# Side chains at a nanobody–thioredoxin interface

Target, thioredoxin: MASNVTDKSFEEEVLKSDLPVLVDFWAEWCSPCRMLTPIIEEISKDLESKVKVLKMNIDENPEIPSKYGIRSIPTVMLFKNGEQKDTKVGLHQKNSLIEWINNNI

Starting binder, a 120-residue nanobody: QLQLVESGGGLVQAGGSLRLSCTASGRTIMMGWFRQGPGKEREFVARIIVINGRTYYADSVKGRFTISRDNAKNTLYLQMNSLKSEDTAVYYCAAVSGGSYSLTNLFDSWGKGTRVTVSS

Modelled complex:
Amino acid sequence: MASNVTDKSFEEEVLKSDLPVLVDFWAEWCSPCRMLTPIIEEISKDLESKVKVLKMNIDENPEIPSKYGIRSIPTVMLFKNGEQKDTKVGLHQKNSLIEWINNNI
Amino acid sequence: QLQLVESGGGLVQAGGSLRLSCTASGRTIMMGWFRQGPGKEREFVARIIVINGRTYYADSVKGRFTISRDNAKNTLYLQMNSLKSEDTAVYYCAAVSGGSYSLTNLFDSWGKGTRVTVSS
Repeated sequence: MASNVTDKSFEEEVLKSDLPVLVDFWAEWCSPCRMLTPIIEEISKDLESKVKVLKMNIDENPEIPSKYGIRSIPTVMLFKNGEQKDTKVGLHQKNSLIEWINNNI
Repeated sequence: QLQLVESGGGLVQAGGSLRLSCTASGRTIMMGWFRQGPGKEREFVARIIVINGRTYYADSVKGRFTISRDNAKNTLYLQMNSLKSEDTAVYYCAAVSGGSYSLTNLFDSWGKGTRVTVSS
């Protein structure tokens, strides 16, 4: 199960991570976000040793989404070595996301 | 397409109370209240997530205003207590009806507003 990250924990859990980090930006009212959740959980299990998967609730954590220019949800963002590498907006299939992750880690 | 009709505005003395209502013509995923005071920009007041009832408030109204919703009537309420002259504004009902999850234009439906005047 993917862990939550907060505005306060983001530096430690994402920017200082030894592994690349996938961050899923979501909200409770967002139906396509809920459709993406099982896909993200499968990816988290499948790629456990290669990528760290975290979720950020944008209603509870306004600072980081604003800093990184999150303008719609769901959005997944990939970080590596403390830097934003790439972003995908919207609902995507599992194999598409895995290919995208592998191309960027 | 989504219609939002506010009611309940009026003149009230400082320290008093008013209850605003807003009826929606269709399905919503989130509803809220915004207000625009004289010479000011429209500002957020409160919102409620339809599916779970979670609420969010502007700091200026916390503890004084309560947002709620009657699912059966598809009606949003704003209970305003301990009113101040600074609360004088046109109050707008707003909704997120779906389709786009853009955060910059999230509220895609708006009512015409109901005027609240708080006299001192």

Residues are numbered sequentially along each chain, not by an antibody scheme. The site on thioredoxin comprised loop residues E28, W29 and C30, helical residues S31, P32 and R34, and two further loop stretches, I58 to E60 and I70 to I73.

At the start, binder residues M30, I49, Y101, L103 and L106 surrounded target W29. Binder R47, N52, R54 and Y56 met the target's acidic E28, D59 and E60. All structures and effects on binding described here were computed, not measured.

## The CDR3 loop and the surroundings of target W29

Round 1 introduced G98E: probably a better binder. Neither glycine nor glutamate at this CDR3 position kept a lasting contact with the target, so the contacts did not explain the gain. G98E joined the parent sequence, the best design so far and the basis for each new mutation.

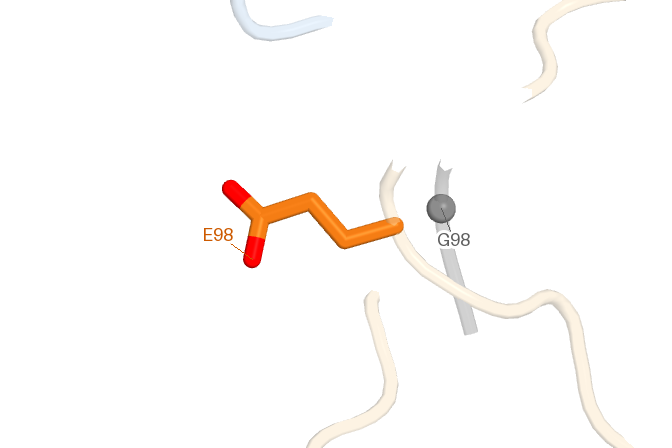
G98E, with the old residue gray and the new one orange; target residues, blue in close-ups, are too distant to appear here. These views use one predicted model apiece and draw its polar contacts as dashes; the text follows the consensus of the predictions, so the two can differ.

In round 2, swapping in I49H was predicted to leave a far weaker binder. The CDR2 isoleucine had rested against target W29, and the histidine variant could not be placed reliably. A flat, polar ring probably made a poor substitute for a branched hydrocarbon beside the tryptophan.

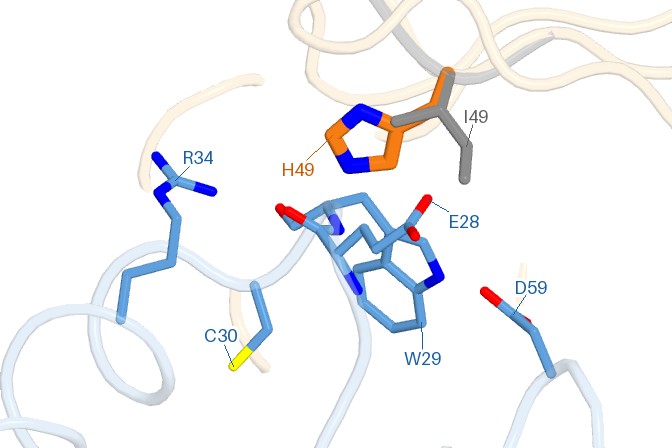
I49H laid onto the parent's pose, with target E28, W29, C30, R34 and D59.

If tested, round 3's Y101S would be expected to fall far behind the parent sequence. The tyrosine had covered target W29, C30 and P32 while its backbone hydrogen-bonded to that of target I73. With serine, no dependable pose emerged, suggesting that the ring's broad surface helped seat CDR3.

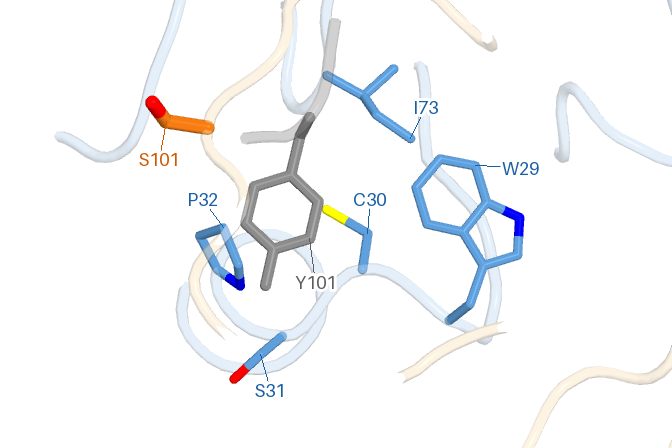
Y101S laid onto the parent's pose, with target W29 to P32 and I73.

## The target's acidic patch

Round 4 brought Y56V: probably a worse binder. This tyrosine had lain against target D59 and hydrogen-bonded to target E60. Valine is shorter and has no hydroxyl, which may explain the loss, although the variant's placement was uncertain.

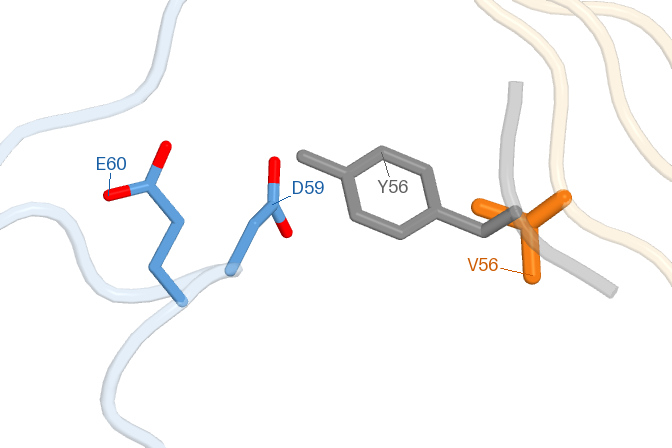
Y56V beside target D59 and E60.

Swapping in R47K in round 5 left predicted binding about the same. Lysine reproduced the arginine's salt bridge to target D59, so either long, positive side chain appeared to serve. The parent sequence kept R47.

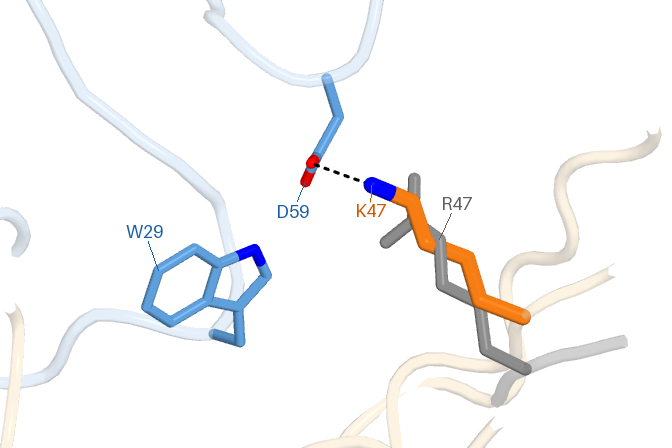
R47K with target W29 and D59.

R54Y, in round 6, was predicted to trail the parent sequence by a wide margin. The arginine had formed a salt bridge with target E60, whereas the tyrosine variant found no convincing pose. Removing a positive charge opposite this acidic surface was a plausible cause.

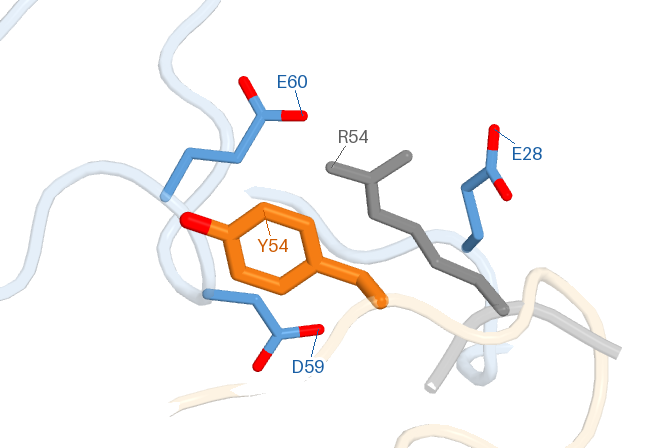
R54Y with target E28, D59 and E60.

## The edge of the CDR3 contact

Round 7 introduced S100N: likely a better binder. Serine had made no consistent target contact, and asparagine only grazed target W29. Binder T104, however, now leaned on target R71, so the benefit may have come through an adjustment of the loop. S100N was carried forward.

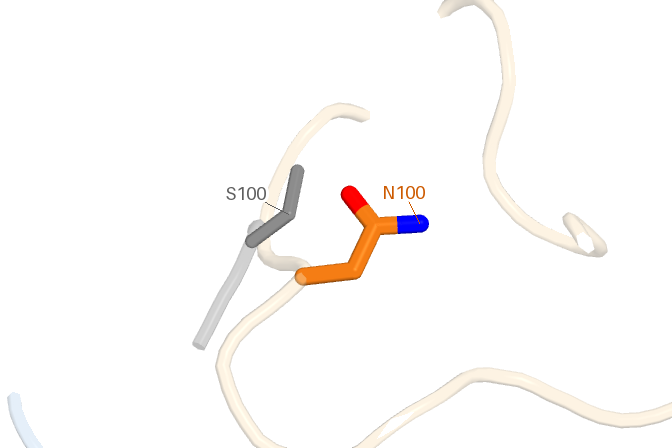
S100N, with no target residue near enough to draw.

## Between target W29 and D59

Swapping in R47N in round 8 was expected to weaken binding greatly. The arginine had paired with target D59, and the asparagine variant had no trustworthy placement. Read alongside R47K, this suggested that the position needed charge, reach or both, since asparagine is neutral and short.

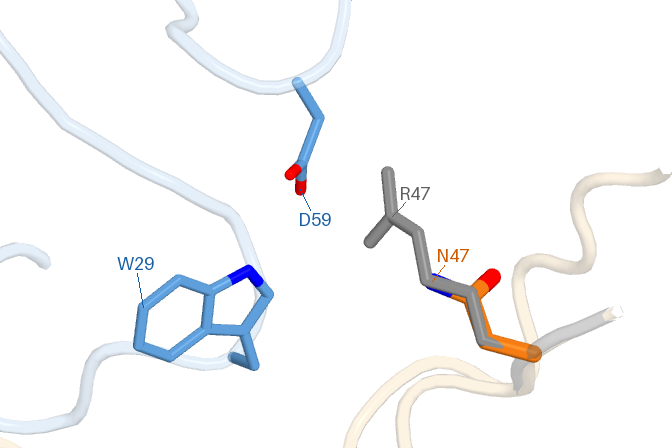
R47N laid onto the parent's pose, with target W29 and D59.

In a test, round 9's I49R would likely come out far behind the parent sequence. Isoleucine's contact with target W29 gave way to an unsettled complex. Despite the acidic residues nearby, a long, charged side chain seemed ill suited to this packing position.

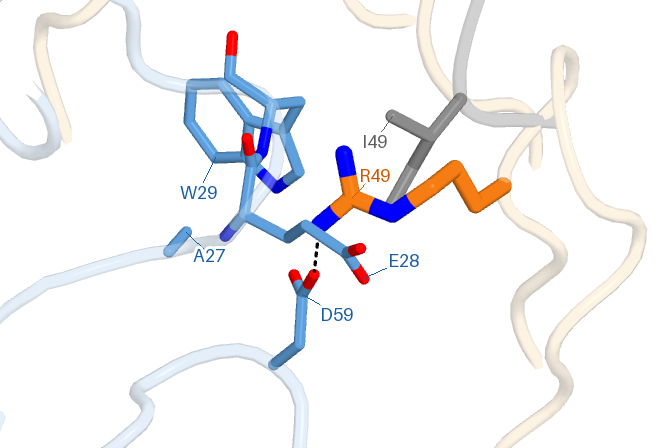
I49R with target A27, E28, W29 and D59.

Round 10 tried I49Q: probably a worse binder. Glutamine still lay against target W29 and added a hydrogen bond to target D59, but binder Y56 lost both its hydrogen bond and its packing with target E60. The new bond apparently did not repay what was lost elsewhere.

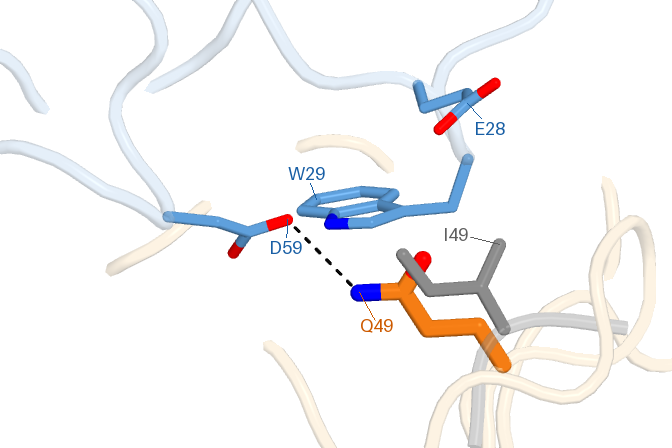
I49Q with target E28, W29 and D59.

## The target surface from W29 to P32

In round 11, swapping in Y101W gave weaker predicted binding. Tryptophan kept the contacts with target W29, C30 and P32 and the backbone hydrogen bond to target I73, but no longer packed against that isoleucine. The penalty was smaller than for serine, suggesting that an aromatic ring helped and that tyrosine's shape fitted better.

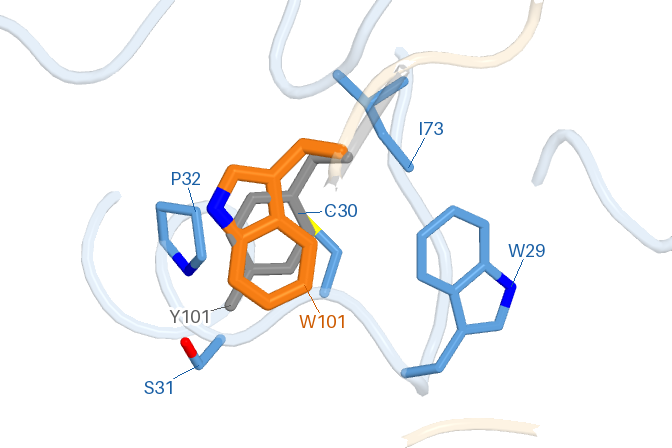
Y101W with target W29 to P32 and I73.

If tested, round 12's I29S would be expected to finish ahead of the parent sequence. The binder's I29, in CDR1, had pressed against the target's W29, which serine merely brushed. Reduced contact offered no evident explanation for the gain. I29S entered the parent sequence.

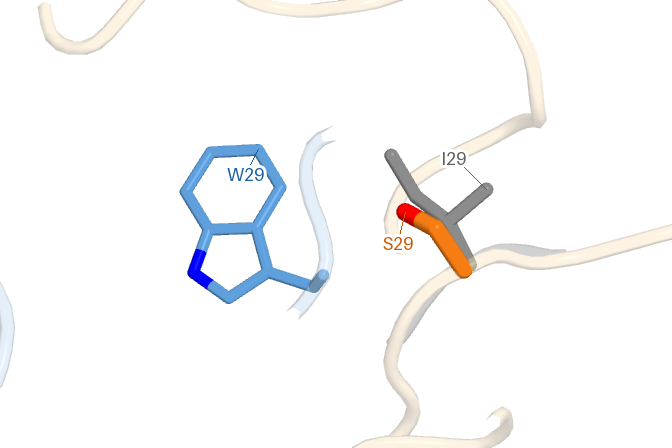
Binder mutation I29S beside target W29.

## Around target E60

Round 13 brought Y56A: likely a worse binder. Alanine gave up the tyrosine's packing against target D59 and E60 and its hydrogen bond to the latter. Binder R47 also lost its salt bridge to target D59, though binder L103 gained contact with target I58. As with valine, a small nonpolar side chain seemed unable to stand in for the ring and its hydroxyl.

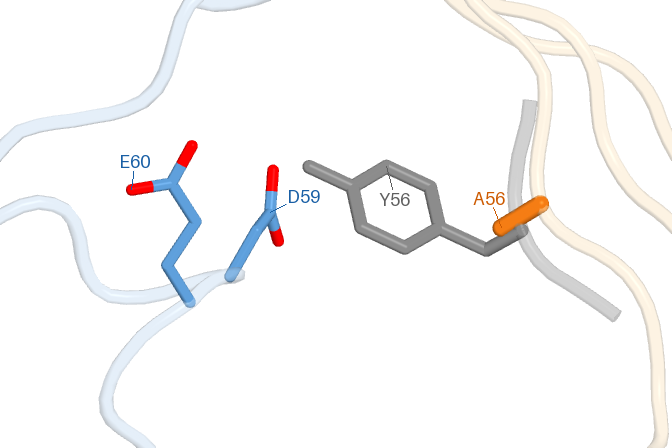
Y56A beside target D59 and E60.

Swapping in R54N in round 14 was modelled as leaving a much weaker binder. Salt bridges to target E28 and E60 were replaced by a hydrogen bond to target E28. Binder Y56 also let go of target D59 and E60, while binder L103 picked up target I58. A short, neutral donor apparently could not hold this polar network together.

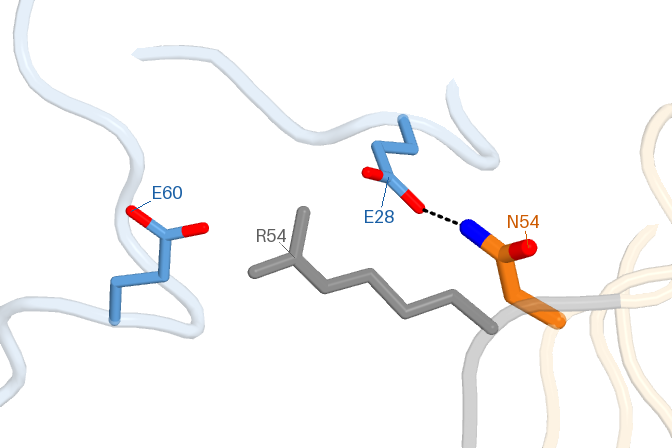
R54N with target E28 and E60.

## Target W29 and its acidic neighbours

M30W, in round 15, was predicted to land far behind the parent sequence. The binder's methionine had nestled against target W29, and the variant's pose was left in doubt. A rigid double ring may have been too bulky for a space that suited a flexible chain.

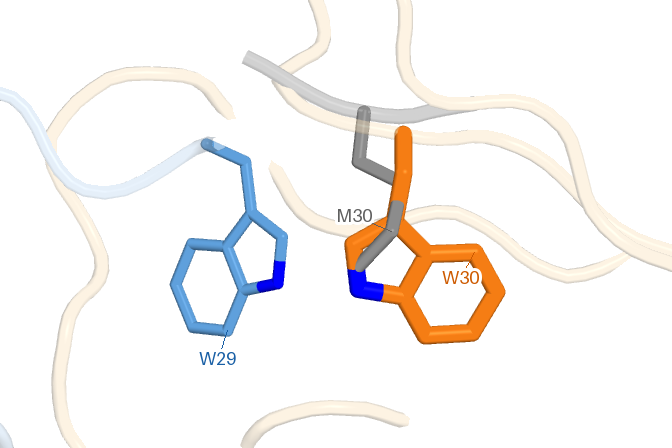
Binder mutation M30W beside target W29.

Round 16 repeated R54Y on the updated parent sequence: probably a far worse binder. The salt bridges to target E28 and E60 disappeared, and tyrosine made no stable contact in their place. Binder N52 lost its hydrogen bond to target E28, and binder Y56 lost its packing with target D59 and its hydrogen bond to target E60. As in round 14, the arginine seemed to support its neighbours' contacts.

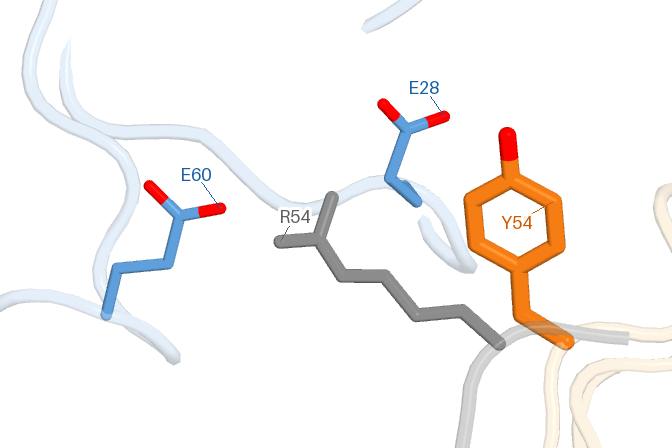
R54Y with target E28 and E60.

## The interface as a whole

The highest-ranked variant carried I29S+G98E+S100N. It was predicted to bind far better than the starting design, and its interface was modelled with confidence.

Final sequence: QLQLVESGGGLVQAGGSLRLSCTASGRTSMMGWFRQGPGKEREFVARIIVINGRTYYADSVKGRFTISRDNAKNTLYLQMNSLKSEDTAVYYCAAVSEGNYSLTNLFDSWGKGTRVTVSS

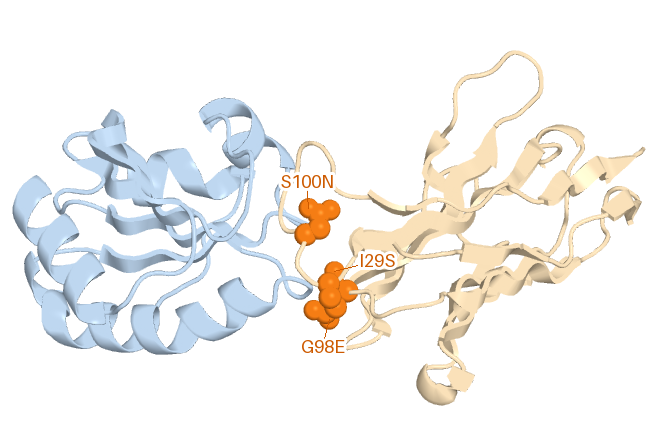
The final complex, with thioredoxin pale blue, the nanobody pale orange and the side chains that differ from the start as orange spheres.

The predictions favored a close-fitting hydrophobic shell around target W29, with flexible methionine at binder position 30, branched isoleucine at 49 and tyrosine at 101. Binder L103 and L106 completed the shell but were never varied. The backbones of binder Y101 and L103 also hydrogen-bonded to those of target I73 and R71, respectively.

Opposite the target's E28, D59 and E60, the predictions favored arginine or lysine at binder position 47, arginine at 54 and tyrosine at 56. At the margins, they preferred the binder's polar S29, E98 and N100, although these touched the target little or not at all.

The binder changes to avoid, on this evidence, were neutral replacements at 47 or 54, polar or charged ones at 49, small side chains at 56 or 101, and tryptophan at 30 or 101.